Editing an antibody against the cation-independent mannose-6-phosphate receptor

The target is a domain of the bovine cation-independent mannose-6-phosphate receptor: LLCGVSDGKQRFDLSALARHSELEQNWEAVDGSQREAEKKHFFINICHRVLQTGQARGCPEDAAVCAVDKNGSKNLGRFISSPTREKGNIQLSYSDGDECGGGQKIITNITLMCKPGDLESAPVLTTSRADGCFYEFEWRTAAACVL

The starting antibody Fv, numbered sequentially along each chain, is: VH: QVQLVQSGAEVKKPGASVKVSCKAFGYTFTDYYLHWVRQAPGQGLEWVGWINPNSGGTNYAQKFKGRVTMTRDTSISTAYMELSRLRSDDTAVYYCARDEGYSYGFFDYWGQGTMVTVSS VL: DIQMTQSPSSVSASVGDRVTIACRASRSISSYLNWYQQRPGKAPQLLIYAASSLQSGVPSRFSGSGSGTDFTLTINSLQPEDFATYYCQQSYRIPYTFGGGTKLEIK

Structure prediction before any mutation:
């Protein structure tokens, strides 16, 4: 698996966003559309499983995105595919998450968009499908800029 | 009823070590992280670290790494914090506190506190 | 480390007053902000978690608001038992850090 993508002329490398050490922190997002007791917290890593630390300590071992709420934690997808180029952006698709009904497994897509000079931004949840099987995040970051 | 009961006050000299205990009642000890938080006299609160009682895994604030060790004995539902090479500025009340668990990392139950006094 | 700045450091108020306490984080902590009450000689007690969620058993005169870097605790219609020290605490990342405290005294 690669943590980058080339479209023949341009090269991209997302490895600056990867978190490998328990001394680091996962990237985070919160679903602000829910009431206090129903809010989900999302722990996200790039090209690597979520670090099982802090509030993510109960996350499934192989999750690259993990949702945590009062009922526990869920695997929202694994890093089993390399990033791709999509309409000038970079897409990372995490698949084979927990079962979510009807034989389906959860998938999470992250769209990374170039924002020069900004490596401290965070992913933003843009889609949470009602059946719980699909999540989308957008992320404006310098790491998504051409090398 | 959830309760955390700590060991009694300690008076120590500089350079010594102290080990404070925290016994949990009224809940499944291994389901909740325990944190240690201290408060110097007349001062605010300072996080020392946490322990996962299920795995024994720990995480310490950087300023305490190398001097603090957190352990637990699951057979008696008890957590311990040992602080070594004590200095006068370690004088504080030391609290254990339960992390509610899954979502927000908030401390819903606290022990009564253990005063540790470091003086020559 | 994420610094938590509370203001004011102390406030004098009367029973029945409305008091607002501010807490500012040195960087965004989303809604990972908790509030505690500490009476003299006692351990802290959780009032508010996740910026605005009231802990079970806490009177509705307490409320919390904010996200990102700026948060407030509001106490409506102060009661005699509310005179205590209040702390905010971030749980966004380690080391978890507390504000310096706000002492609420009877006028």
């Amino acid at each position: 698996l690669l943590c980058g993508v080339s479209d023949g002329k341009q090269r991209f490398d997302l490895s600056a966003l990867a978190r490998h050490s328990e001394l680091e922190q996962n990237w985070e997002a919160v679903d602000g559309s829910q009431r206090e007791a129903e809010k989900k917290h999302f722990f996200i890593n790039i090209c690597h499983r979520v670090l099982q630390t802090g509030q993510a300590r109960g996350c499934p071992e192989d999750a690259a995105v993990c949702a945590v709420d009062k009922n526990g934690s869920k695997n929202l997808g694994r890093f089993i595919s390399s990033p791709t180029r999509e309409k000038g952006n970079i897409q990372l698709s995490y698949s084979d998450g927990d079962e979510c009904g009807g034989g389906q497994k959860i998938i999470t897509n992250i769209t990374l968009m170039c924002k020069p000079g900004d490596l401290e931004s965070a992913p933003v949840l843009t889609t949470s499908r009602a059946d719980g099987c699909f999540y989308e995040f957008e992320w404006r970051t310098a790491a998504a800029c051409v090398l | 009823q959830v309760q955390l009961v700590q060991s009694g006050a300690e008076v120590k000299k500089p350079g010594a070590s102290v080990k404070v205990s925290c016994k949990a009642f009224g809940y499944t000890f291994t389901d909740y992280y325990l944190h240690w938080v201290r408060q110097a006299p007349g001062q605010g609160l300072e996080w020392v670290g946490w322990i996962n009682p299920n795995s024994g895994g720990t995480n310490y604030a950087q300023k305490f790494k190398g001097r603090v060790t957190m352990t637990r004995d699951t057979s008696i539902s008890t957590a311990y914090m040992e602080l070594s090479r004590l200095r006068s500025d370690d004088t504080a009340v030391y609290y254990c506190a339960r992390d509610e668990g899954y979502s927000y990392g908030f401390f819903d139950y606290w022990g009564q506190g253990t005063m540790v006094t470091v003086s020559s | 480390d994420i610094q938590m700045t509370q203001s004011p450091s102390s406030v004098s108020a009367s029973v029945g007053d409305r008091v607002t306490i501010a807490c500012r984080a040195s960087r965004s902590i989303s809604s990972y902000l908790n509030w505690y009450q500490q009476r003299p000689g006692k351990a802290p007690q959780l009032l508010i978690y996740a910026a605005s969620s009231l802990q079970s058993g806490v009177p509705s005169r307490f409320s919390g608001s904010g996200s990102g870097t700026d948060f407030t605790l509001t106490i409506n219609s102060l009661q005699p038992e509310d005179f205590a020290t209040y702390y905010c605490q971030q749980s966004y990342r380690i080391p978890y850090t507390f504000g310096g405290g706000t002492k609420l005294e009877i006028k």

All structures and effects described here are predictions from a structural model, and none has been verified by experiment.

How does light R27Q, in CDR-L1, affect binding? Predicted binding stays just as poor. The antibody has no reliable placement on the target with either arginine or glutamine, so there are no contacts to compare, and the starting design stays.

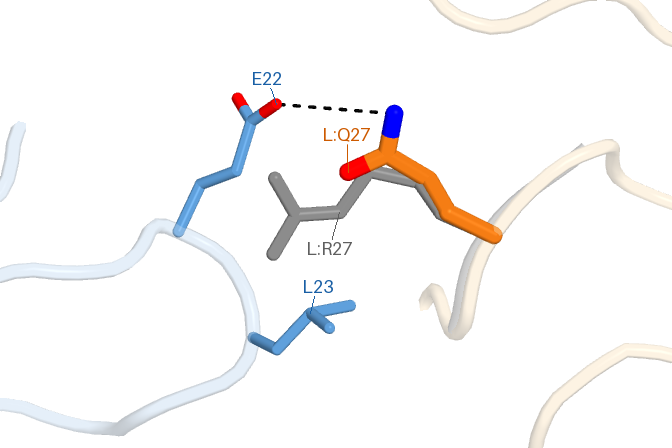
Light R27Q near target E22 and L23, with the old binder laid onto the new pose, the old side chain gray, the new one orange and target residues blue. Dashes in these pictures mark polar contacts in a single prediction; the text counts only contacts that most of the models share.

Does light R27Q together with light S30R reduce affinity? No, predicted affinity seems steady at the same poor level. Moving a positive charge along CDR-L1 still yields no trustworthy pose, and neither edit is kept.

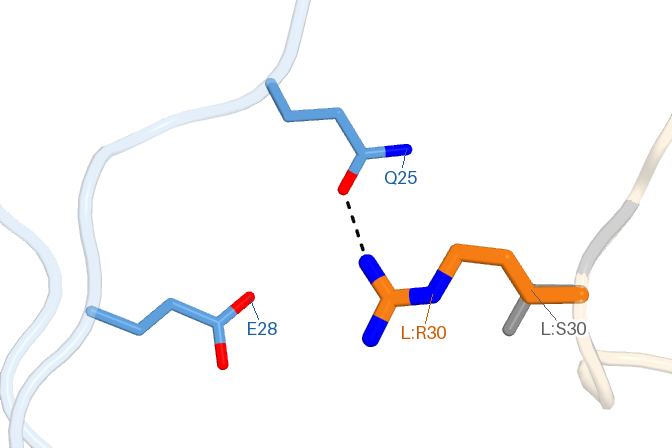
Light S30R near target Q25 and E28, with the old binder overlaid on the new pose.

Would light I94Q make the binder better? Probably not; the prediction looks equally poor. With a polar amide replacing this hydrophobic CDR-L3 side chain, the docking remains uncertain, so the edit is dropped.

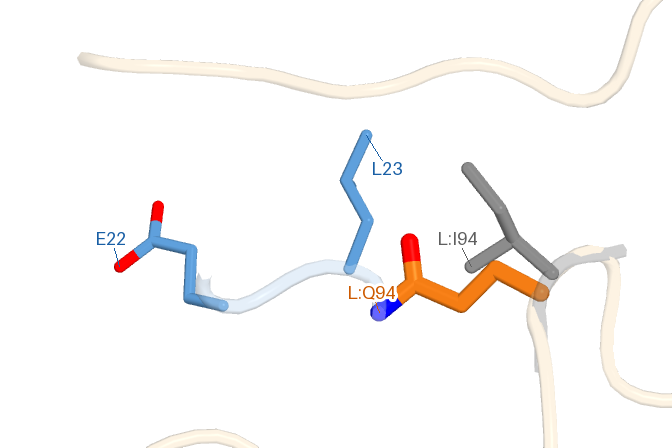
Light I94Q near target E22 and L23, with the old binder overlaid on the new pose.

Do heavy G101P and light R27Q hurt or help binding? They are predicted to help greatly. The antibody now takes a definite position, with heavy P101 in CDR-H3 resting against target K70 and G72, and light Q27 hydrogen-bonding to target E22.

Light R27Q alone made no difference, which points to the proline. Its ring restricts a backbone that glycine leaves flexible, perhaps holding CDR-H3 in a shape that fits the target loop. Both edits are carried forward.

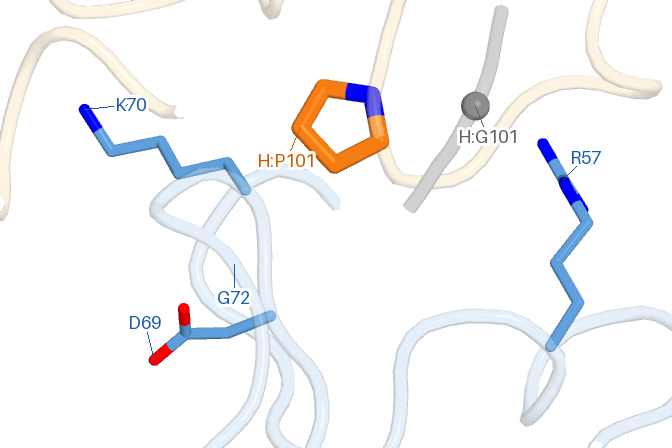
Heavy G101P with target R57, D69, K70 and G72.

Do heavy N59Y and heavy P101G affect how the antibody binds? They seem to: predicted binding weakens sharply. Heavy N59, in CDR-H2, had no lasting contact to lose, whereas the proline lay against target K70 and G72, and now the whole pose is uncertain. Losing the proline is the likelier cause, though the tyrosine is not tested separately. Both edits are discarded.

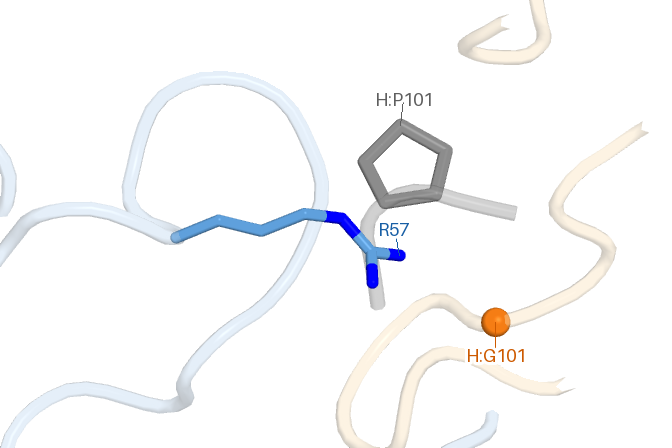
Heavy P101G near target R57, with the old binder overlaid on the new pose.

What is the binding outcome of heavy S55K, heavy N59R and light Y92W? Predicted binding improves. In CDR-H2, where neither old residue held the target, heavy R59 reaches the backbone of target G58 and C59 with hydrogen bonds, while heavy K55 lands near the like charge of target K74.

In CDR-L3, light W92 retains the tyrosine's packing against target T53 and G54 and its main-chain hydrogen bond with G54, but gives up a bond to the backbone of target E22. Heavy Y102 also leaves target V68. The broader ring or the arginine's reach may outweigh these costs, but this round cannot separate them. All three edits join the best design so far.

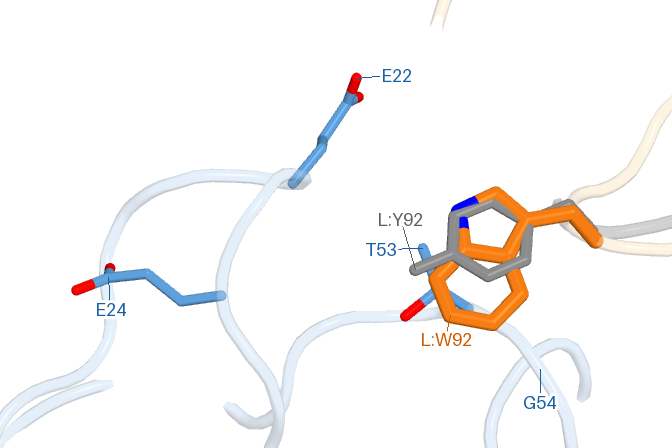
Light Y92W with target E22, E24, T53 and G54.

Does light S30R reduce affinity for the target? No, modelled affinity seems about steady. Unlike the serine, the arginine engages the target, hydrogen-bonding to the backbone of L23 and leaning on Q25. Elsewhere, heavy K55 gains a salt bridge with target D98, but heavy R59 loses its backbone bonds, among other shifts. Gains and losses may cancel, and the edit is left out.

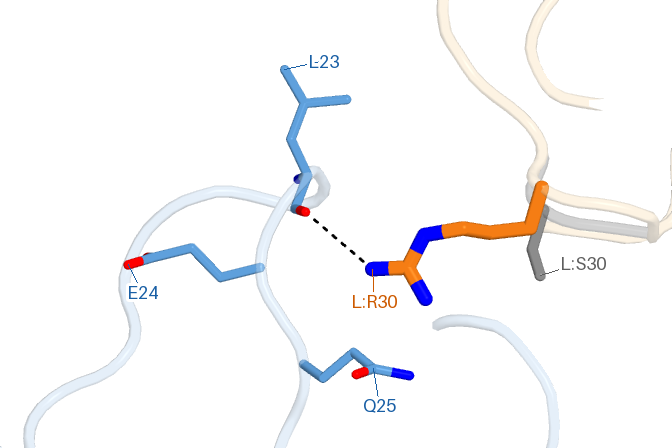
Light S30R with target L23, E24 and Q25.

Would heavy K55S, heavy R59N and heavy P101G make the binder better? Probably not; it looks about unchanged in the prediction, so the best design so far stands. Heavy S55 removes the like charge near target K74, while heavy N59 forfeits the bonds to target G58 and C59. The proline by now only grazes target Q55 and R57, and glycine still brushes R57.

This variant differs from the poorly placed one in the first round only by light W92. That suggests the tryptophan can secure the pose even without the proline, perhaps because its broad face lies well against the target backbone at G54.

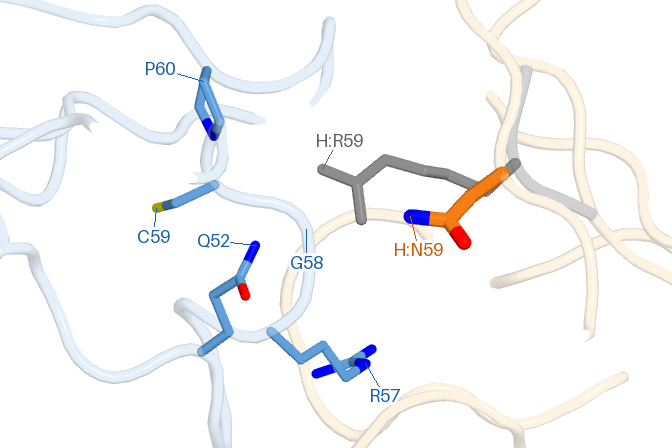
Heavy R59N with target R57, G58, C59 and P60.

Does heavy R59K hurt or help binding? Neither, to any clear degree, in the prediction. Lysine keeps the charge but lacks arginine's spread of hydrogen-bond donors, and it only skims target G58 and C59. Meanwhile heavy Y102 gains bonds to the backbone of target K39 and V68, which may compensate. Arginine stays, although its bonds appear dispensable.

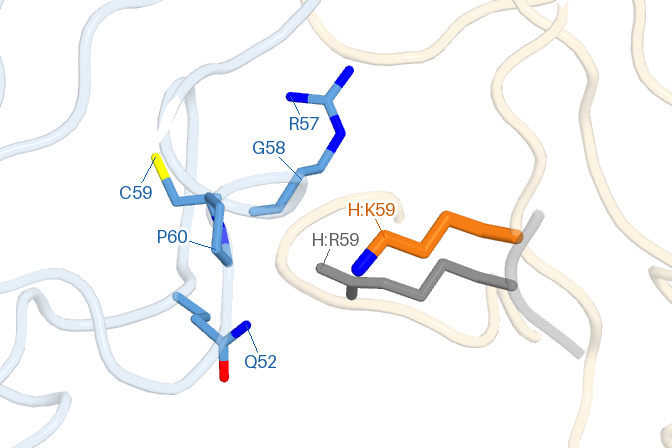
Heavy R59K with target R57, G58, C59 and P60.

Does heavy P101W affect how the antibody binds? It seems to: predicted binding improves by a large margin. Where proline made glancing contact with target Q55 and R57, tryptophan settles against target H41, V68, D69 and K70. Its large ring plausibly fills space between these strand and loop residues that proline cannot reach.

CDR-H2 adjusts too. Heavy N52 moves its hydrogen bond from the backbone of target N71 to that of K70, and heavy N54 both bonds to and rests against the same lysine. The edit is carried forward.

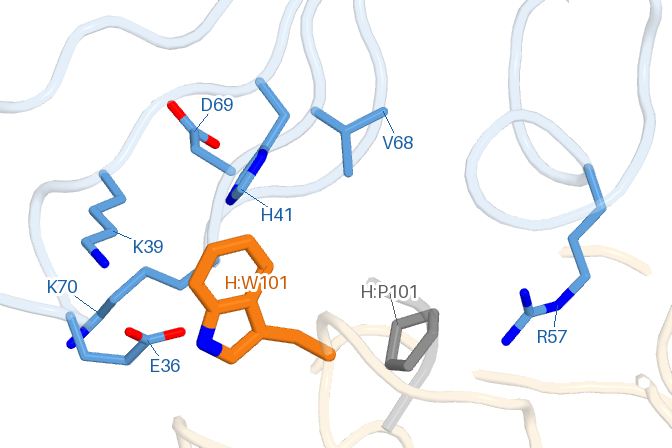
Heavy P101W with target H41, V68, D69 and K70.

What do light W92I and light I94E do to binding? They severely impair predicted binding, and the pose is no longer reliable. Light W92 had covered target T53 and G54, and light I94 had lain against target R57. Isoleucine offers less flat surface than tryptophan, and glutamate, though opposite in charge to arginine, may be a poor substitute for nonpolar packing. Either edit could be responsible, and neither is kept.

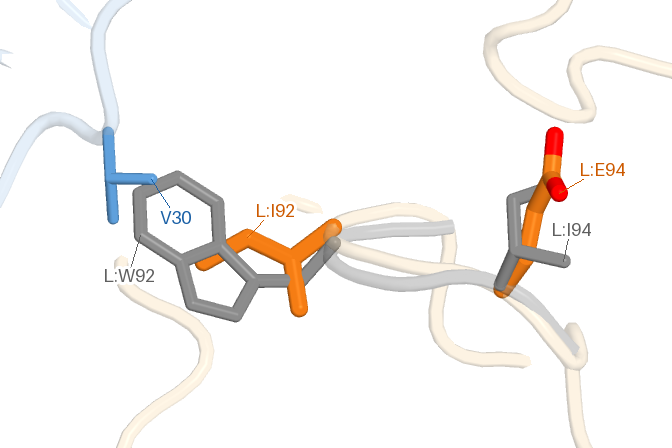
Light W92I and light I94E with target V30, the old binder overlaid on the new pose.

Does heavy K65Q reduce affinity for the target? Yes, computed affinity seems to fall steeply. This framework position makes no lasting target contact as either lysine or glutamine, so its own contacts do not explain the result. Elsewhere, heavy N52 and N54 lose their hold on target K70, while new contacts form with target R57, N71 and G72. The effect may be indirect, and the lysine is retained.

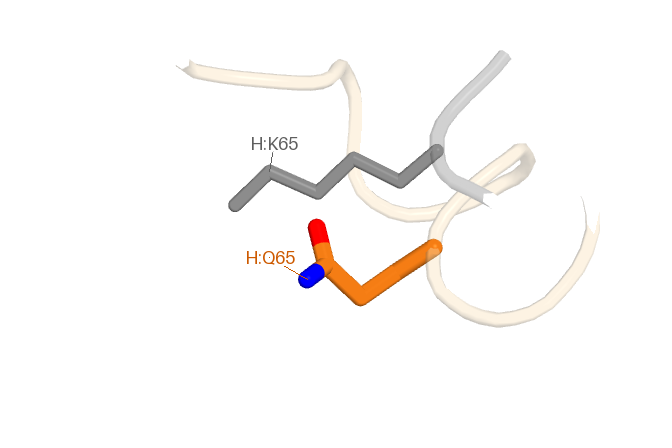
Heavy K65Q, with no target residue close enough to be drawn.

Would heavy E100P, light S30R and light R93K make the binder better? Probably not; predicted binding looks worse. Light K93 preserves the arginine's salt bridge with target E22 but loses its contact with target T53. Light R30 again reaches target L23 and Q25, and heavy position 100 has no stable contact before or after.

Target K70 loses its salt bridge with heavy D31 and its backbone bonds to heavy N52 and N54. Those losses may matter more than the gains, though no single edit can be blamed. All three are dropped.

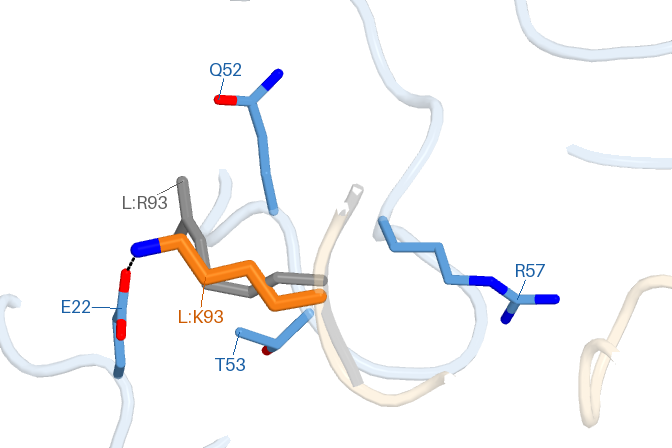
Light R93K with target E22, Q52, T53 and R57.

Do heavy Y33H, heavy K55S and light S30R hurt or help binding? They are predicted to hurt. In CDR-H1, both tyrosine and histidine merely brush the target around G72. Heavy S55 lacks the lysine's contact with target N71, and light R30 only skims target L23 to Q25. The salt bridge and backbone bonds to target K70 disappear again, suggesting a looser fit to that loop. None of these edits is kept.

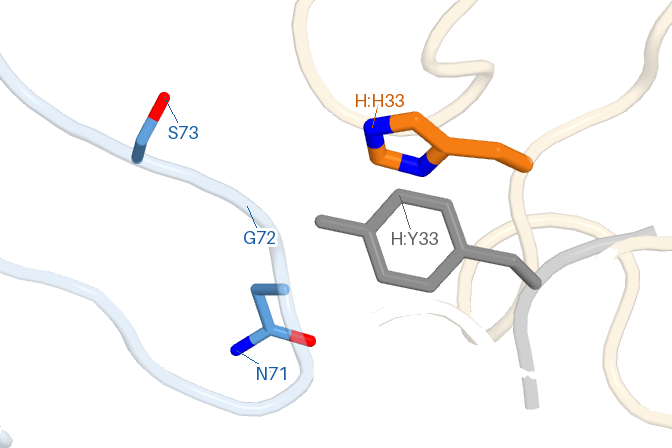
Heavy Y33H with target N71, G72 and S73.

Do heavy E100P, light S30R and light W92Y affect how the antibody binds? They seem to: modelled binding weakens greatly. Light Y92 keeps the contacts with target T53 and G54 and regains the bond to the backbone of target E22. Light R30 bonds to target Q25, and heavy P100 makes no lasting contact, but heavy N52 and N54 again release target K70.

The drop fits the earlier evidence for tryptophan at light 92, although the accompanying edits prevent a firm assignment. The set is discarded.

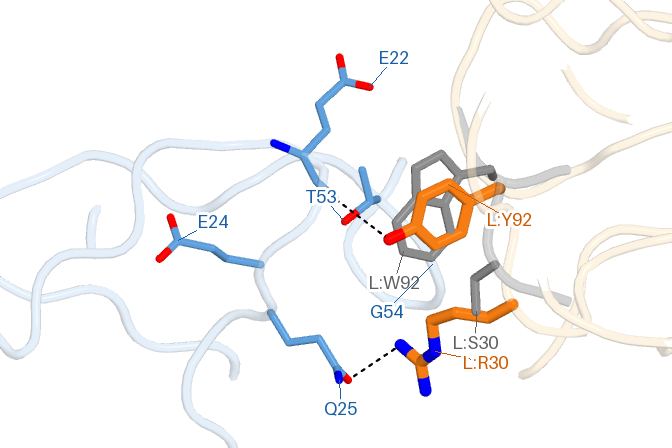
Light W92Y and light S30R with target E22, E24, Q25, T53 and G54.

The best design overall, predicted to bind far better than the start, carries heavy S55K, N59R and G101W with light R27Q and Y92W: VH: QVQLVQSGAEVKKPGASVKVSCKAFGYTFTDYYLHWVRQAPGQGLEWVGWINPNKGGTRYAQKFKGRVTMTRDTSISTAYMELSRLRSDDTAVYYCARDEWYSYGFFDYWGQGTMVTVSS VL: DIQMTQSPSSVSASVGDRVTIACRASQSISSYLNWYQQRPGKAPQLLIYAASSLQSGVPSRFSGSGSGTDFTLTINSLQPEDFATYYCQQSWRIPYTFGGGTKLEIK

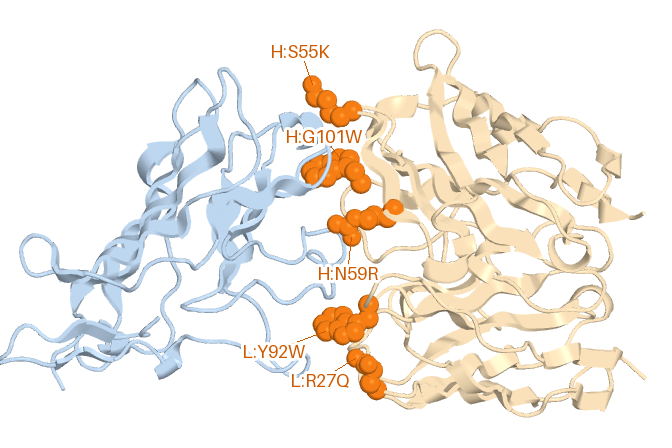
The whole final complex, with the target pale blue, the binder pale orange and side chains that differ from the start as orange spheres.

For this target, the predictions most clearly favor two large aromatic side chains: tryptophan at heavy 101 against target H41, V68, D69 and K70, and tryptophan at light 92 over target T53 and G54. They also favor a polar grip on target K70, with acidic heavy D31 meeting its charge and the amides of heavy N52 and N54 bonding to its backbone.

In the final model, target R57 is held by acidic heavy D99, aromatic light Y96 and nonpolar light I94, while target E22 pairs with basic light R93 and polar light Q27. These roles rest mainly on the modelled contacts. Heavy 59 appears more tolerant, accepting lysine about as well as arginine.

The predictions argue against replacing light W92 and I94 together, against glutamine at heavy 65 despite its distance from the target, and against combinations that loosen the hold on target K70. Arginine at light 30 can add contacts yet brings no predicted gain, so a new hydrogen bond is best judged alongside what shifts across the rest of the interface.